Fitting a nanobody to a helical face of an HPt domain

This site posed a problem of mixed chemistry. An aromatic ring and small nonpolar side chains lay among lysines and acidic residues, so a binder had to cover greasy surface without stranding charges away from water. The target was an HPt domain-containing protein from Pedobacter, possibly just one domain of it, and the binder was a nanobody. Every structure and binding outcome here came from computation, not experiment.

Target sequence: MEPYSYQTIDLSYLKELSMGDTGYELEMAEKFVELVSDEMIQLAAYLEGGDIEALKRLVHKMRSTIYLMGLRPKLIIAIEAIEYEKLAAEQLKFHVDAILTVCRKAKEEVLLFLDKTR

Starting nanobody: QVQLVESGGGLVQAGGSLRLSCAASGRTSDIIVVGWFRQAPGKEREIVGAILWGSGSTYYADSVRGRVTISRDYAQNTVYLQMNSLKPEDTAVYYCAAADDLGVNAGLSAEDYSYWGQGTQVTVSS

The predicted pose of the binder on its target:
């Protein structure tokens, strides 16, 4: 049994949901990689295009993707700042870039988990 | 495994400028964010600002916004805090800190940081 302790993701929730079903774990991890990859591209595009309302809707939608891999504690402050605060352009970019940084590291860790588990 | 050394502090008259440096050594490739903090006598340590290592995006606390700039030099593994229009209220020990993870406050509070310098004194006289 072992868990590998990851720096960014926390698999506790996924493992609780799967109840030992490795196929379910792999399916959900693969889904995460697909979804977070698309969401990271959209985040960058909406930030570059200045589409603030689309950006707010996207970070709201990303909550479920983020929570599955235990990322809420690392990202909820940035997400809520983007959704609810009046942010100067530099502050908005800082929070979006923080989300991208965490998601990129999380994606790397999930890919490692998939490689070890397959 | 990251060591941080601040320098550049000193005595300066109000209205003056100082540039602080934070040199990082060790496993610096793991650094994601560097923050500058300060602690005045009798007060709690507070964030001055932060920089994300990869993107260069910066954050500044409201109390210093417009008067400070954080920048980085990849080749030297060094982060700078340029402070202008200094006030006596800026008198404090200034610390740099680094983290290889953004933590629960996205790099905006001291608890997010694992590596700390020893601090450098900045004194602003009237």
């Amino acid at each position: 049994m072992e868990p590998y302790s990851y720096q960014t993701i926390d698999l506790s929730y996924l493992k609780e949901l799967s109840m030992g079903d490795t196929g379910y774990e792999l399916e959900m991890a693969e889904k995460f990689v697909e979804l977070v990859s698309d969401e990271m591209i959209q985040l960058a595009a909406y930030l570059e295009g200045g589409d603030i309302e689309a950006l707010k809707r996207l970070v709201h939608k990303m909550r479920s993707t983020i929570y599955l891999m235990g990322l809420r504690p690392k990202l909820i402050i940035a997400i809520e700042a983007i959704e609810y605060e009046k942010l100067a352009a530099e502050q908005l970019k800082f929070h979006v870039d923080a989300i991208l940084t965490v998601c990129r590291k999380a994606k790397e860790e999930v890919l490692l988990f998939l490689d070890k588990t397959r | 495994q990251v060591q941080l050394v601040e320098s550049g502090g000193g005595l300066v008259q109000a209205g003056g400028s100082l540039r602080l440096s934070c040199a990082a050594s060790g496993r610096t490739s793991d650094i994601i964010v560097v923050g500058w903090f300060r602690q005045a006598p009798g007060k709690e340590r507070e964030i001055v600002g932060a920089i994300l290592w990869g993107s260069g995006s910066t954050y500044y606390a409201d109390s210093v916004r417009g008067r400070v700039t954080i920048s980085r030099d990849y080749a030297q593994n060094t982060v700078y805090l340029q402070m202008n229009s200094l006030k006596p209220e800026d008198t404090a020990v200034y610390y740099c800190a680094a983290a290889d993870d953004l933590g629960v406050n996205a790099g905006l509070s001291a608890e997010d940081y694992s590596y700390w310098g020893q601090g450098t004194q900045v004194t602003v006289s009237s």

Numbering ran sequentially along each chain, not by an antibody scheme. Each round made replacements in the nanobody and was compared with the parent sequence, the best design up to that point.

Round 1. Looking at Y59H+L102W+L108I, the predicted binding verdict was strongly unfavorable. The binder's Y59 in CDR2 and L108 in CDR3 had rested against target F94, and its L102, also in CDR3, against target A98. The variant could not be placed reliably. Tryptophan may have been too bulky, but the contacts around the ring had been altered too.

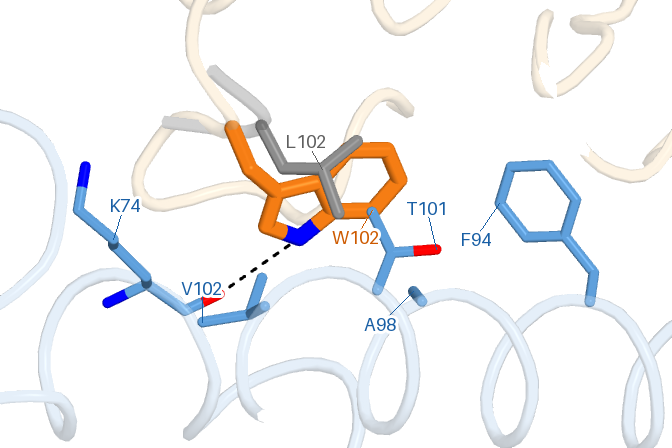
Binder L102W near target F94, A98 and V102, with the old side chain gray, the new one orange and target residues blue. Here and below, any dashes link polar atoms that lie close in one sampled model; the text follows the consensus of the predictions, so the two can differ.

Round 2. L52F+S55A+S57K+Y59F probably made a much worse binder. In CDR2, L52 had covered target F94, D97 and A98, both serines had hydrogen-bonded to target D97, and S57 had also bonded to target K93. No dependable binding position emerged. Losing the serine hydroxyls was one plausible cause, though both neighboring contacts with F94 had also been changed.

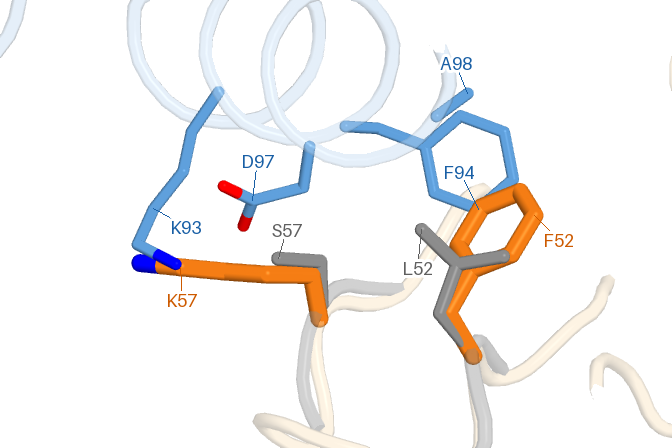
Binder S57K and L52F, laid onto the parent's pose, near target K93, F94 and D97.

Round 3. With D101E installed, the binder was predicted to prove equivalent. The longer CDR3 acid kept the salt bridge to target K74, whose flexible side chain presumably accommodated either length. Elsewhere, binder R65 met target Q91, while binder S55 lost its packing against target D97. The parent sequence stayed.

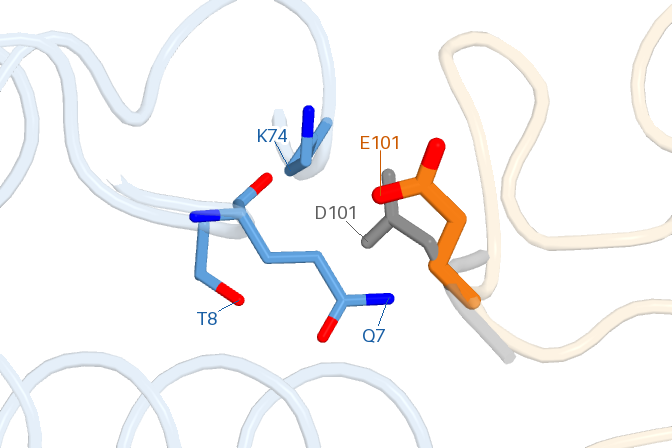
Binder D101E beside target Q7, T8 and K74.

Round 4. For A50I+L52R+D100S+D101Y, the computed verdict was heavily unfavorable. A50 and L52 had lain against target F94, D100 had hydrogen-bonded to target Q7, and D101 had paired with target K74. The model found no trustworthy arrangement. Crowding the ring, putting charge on a nonpolar patch and removing the salt bridge could each have contributed.

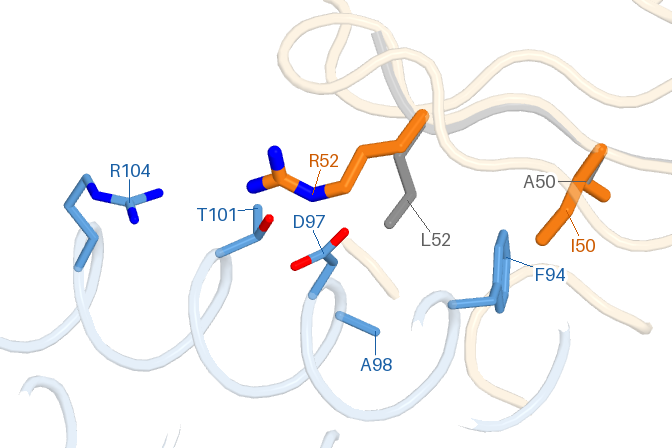
Binder L52R and A50I, laid onto the parent's pose, near target F94, D97 and A98.

Round 5. I32T probably gave a better binder, and it became the parent sequence. The CDR1 isoleucine had pressed against target T101 and K105, whereas threonine only grazed them. Less contact did not explain a gain, although a smaller, polar side chain may have suited these polar neighbors.

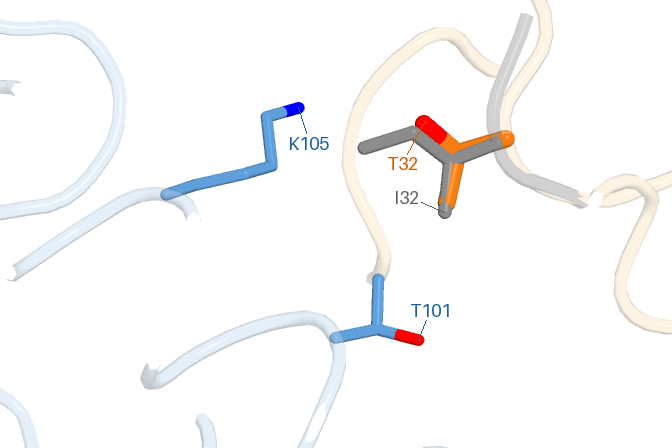
Binder I32T beside target T101 and K105.

Round 6. With D100V in place, the binder was expected to prove inferior. This CDR3 position kept its backbone hydrogen bond to target K105 but lost the bond to target Q7. Valine had no polar side-chain atoms to offer the glutamine, which probably accounted for the decline.

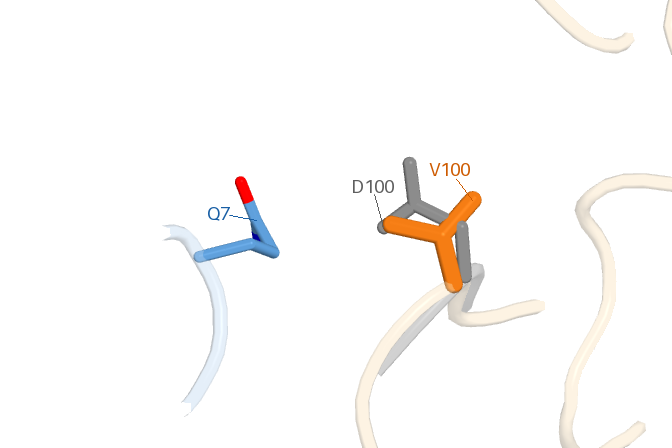
Binder D100V beside target Q7.

Round 7. Looking at V33I+V104P+A106L, the predicted verdict was favorable, and all three entered the parent sequence. In CDR1, I33 reached target F94, where valine had made no lasting contact. In CDR3, A106 had only brushed target K74 and F94, while leucine settled against target I77 and A78. Proline skimmed target P73 and I77, giving up valine's firmer contact with P73. Added nonpolar burial was a reasonable explanation, but no replacement was tested alone.

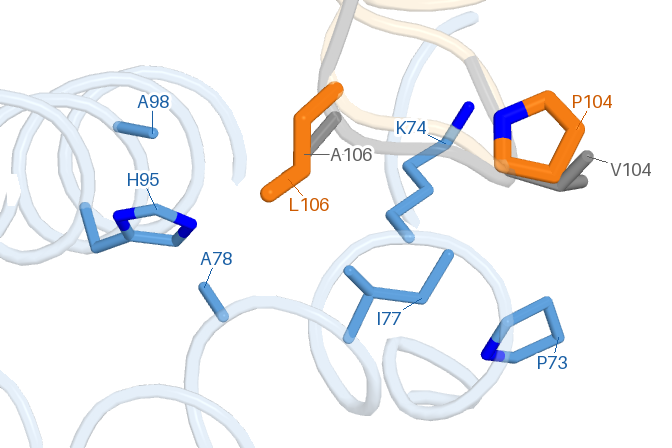
Binder A106L and V104P near target P73, I77 and A78.

Round 8. S29F+G54D+D100V was probably a neutral change for binding, so the parent sequence stood. In CDR2, D54 formed a salt bridge with target R104, where glycine had made no regular contact. V100 gave up the hydrogen bonds to target Q7 and K105, and CDR1 position 29 stayed off the interface. The gain and losses may have canceled.

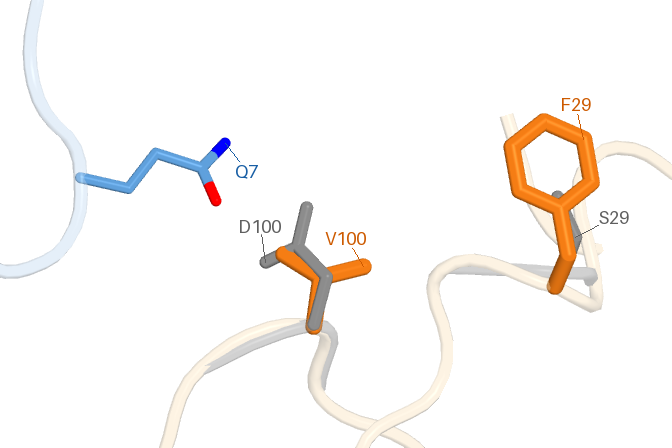
Binder D100V and S29F, with target Q7.

Round 9. With G54D+D100V+D101E+L108Q installed, the binder was predicted to prove superior, and all four were carried forward. D54 again paired with target R104, V100 again lost its hydrogen bonds, and E101 kept its contacts with target Q7 and K74. Q108 only brushed target F94 and H95, where leucine had sat against the ring. Comparison with round 8 pointed toward D101E, L108Q or the absence of S29F, but the contacts did not explain the difference.

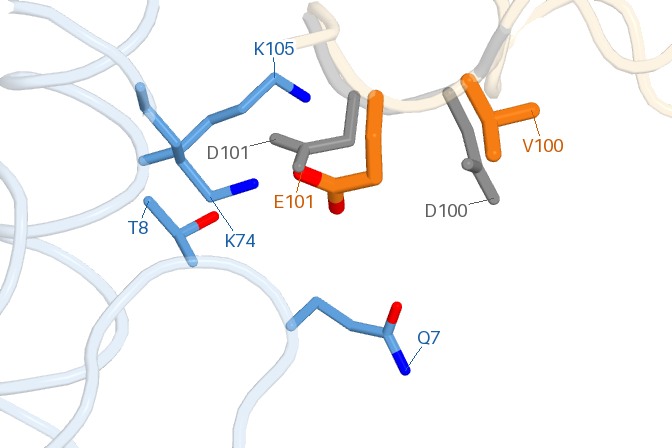
Binder D101E and D100V near target Q7, K74 and K105.

Round 10. On L52N, the modelled binding verdict was unfavorable. Asparagine gained a hydrogen bond to target T101 but surrendered leucine's packing against target F94, D97 and A98. The polar bond apparently could not repay the loss of nonpolar cover at the center of the site.

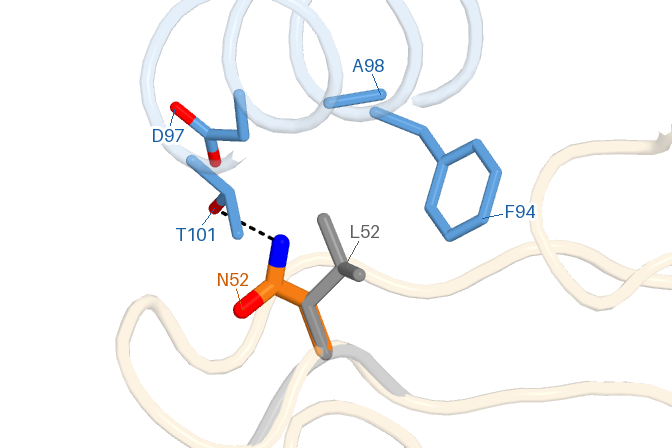
Binder L52N among target F94, D97, A98 and T101.

Round 11. S57N+T58R+Y59F probably produced a far worse binder. Along this CDR2 stretch, S57 had bonded to target D97 and, like Y59, leaned on target F94, while T58 had grazed target E90 and F94. The variant's placement was uncertain. As in round 2, S57 and Y59 changed together, so their contributions could not be separated.

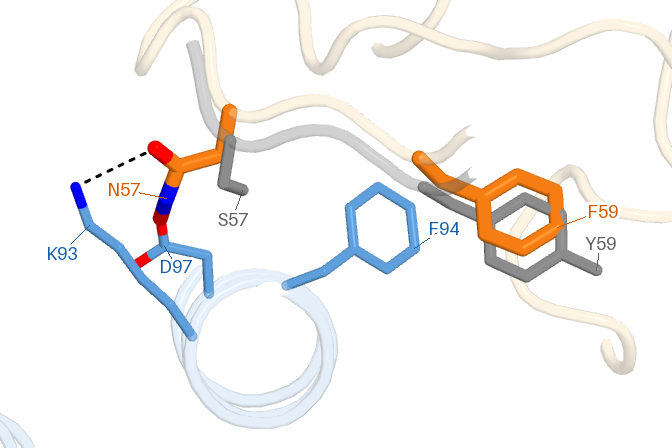
Binder S57N and Y59F near target K93, F94 and D97.

Round 12. With L52P introduced, the binder was expected to prove greatly inferior, and no credible complex was obtained. Proline, though nonpolar, lacked leucine's reach toward target F94 and A98. Its constrained backbone may also have distorted the loop that presented the serines to target D97.

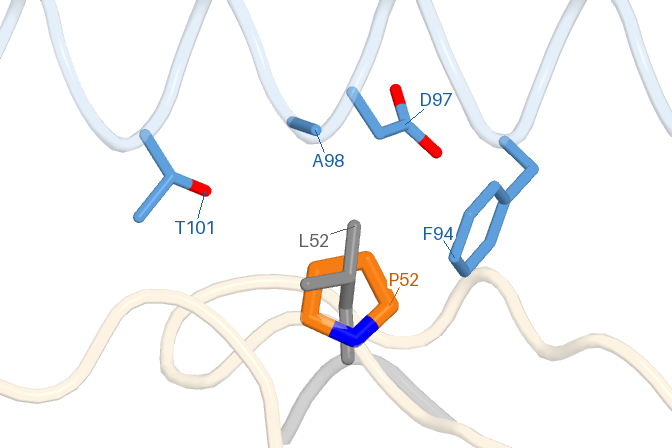
Binder L52P among target F94, D97, A98 and T101.

Round 13. Looking at L52I+V100N+E101Q+L102Y, the predicted verdict was sharply unfavorable. Both leucines had covered target A98, with L102 also reaching target V102. E101 had paired with target K74, and V100 had been peripheral. The binding position was left unresolved. Reshaped packing and a neutralized acid were both plausible causes, so isoleucine could not be judged on its own.

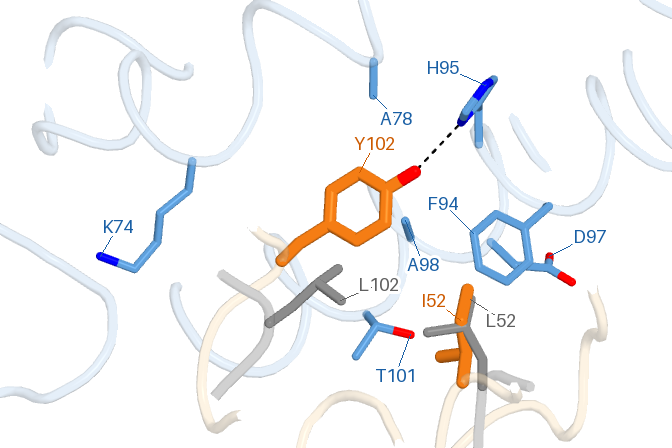
Binder L52I and L102Y near target F94, D97 and A98.

Round 14. S29F+V100E+P104T+D112E probably left binding about the same, and none was kept. Binder positions 29 and 112 made no sustained target contact, and E100, like valine, only grazed target K105, forming no salt bridge. T104 sat more firmly against target P73 than proline had, without evident benefit to the set.

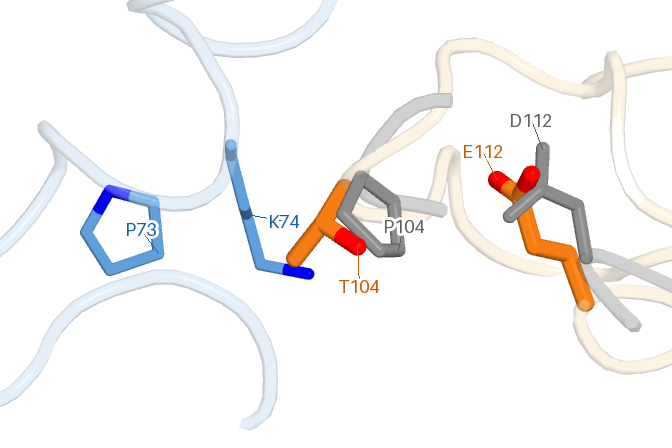
Binder P104T and D112E, with target P73 and K74.

Round 15. With T58W installed, the binder was predicted to prove inferior. Tryptophan met target E90 and F94 as lightly as threonine had, so its large ring bought no useful packing. The contacts did not show why it did worse.

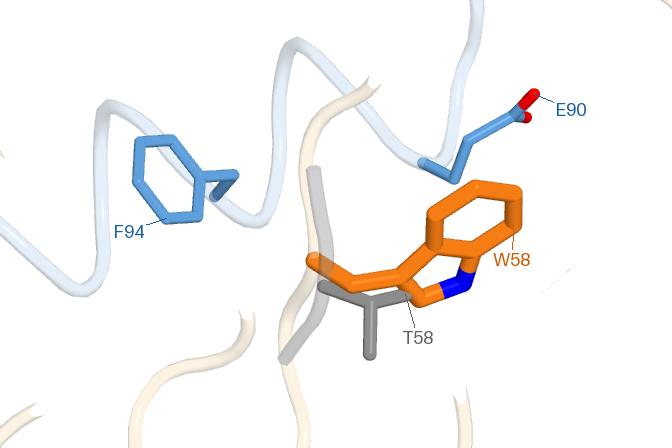
Binder T58W near target E90 and F94.

The best design was the one from round 9, carrying I32T+V33I+G54D+D100V+D101E+V104P+A106L+L108Q. It had a confidently modelled interface and was predicted to bind far better than the start.

Final nanobody: QVQLVESGGGLVQAGGSLRLSCAASGRTSDITIVGWFRQAPGKEREIVGAILWDSGSTYYADSVRGRVTISRDYAQNTVYLQMNSLKPEDTAVYYCAAAVELGPNLGQSAEDYSYWGQGTQVTVSS

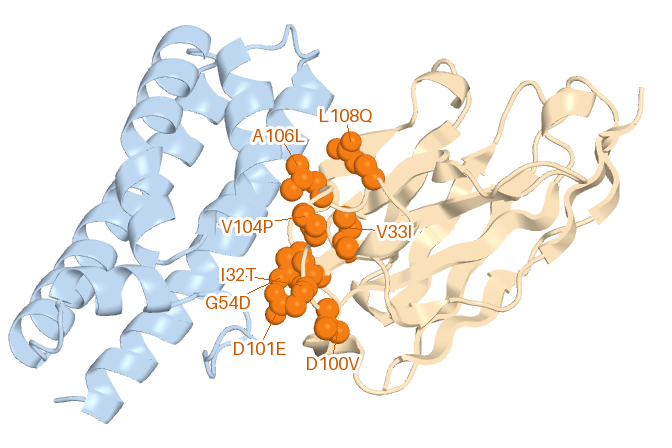
The whole final complex, with the target pale blue, the binder pale orange and side chains differing from the start as orange spheres.

What the predictions favored was nonpolar cover ringed by matched polar partners. The clearest preference was for leucine at binder position 52, over target F94 and A98. Binder Y59 also lay against F94, L102 against target A98 and V102, and L106 against target I77 and A78, though none of these was tested singly.

Around that core, the favored design offered S55 and S57 hydroxyls to target D97, an acid at 54 to target R104, and an acid at 101, where either length served, to target K74. Threonine was preferred to isoleucine at 32, and in the final model it hydrogen-bonded to target K105. The predictions argued against asparagine or proline at 52, tryptophan at 58, and changing several core contacts at once. Valine at 100 was disfavored alone, and its presence in the best design did not show that it helped.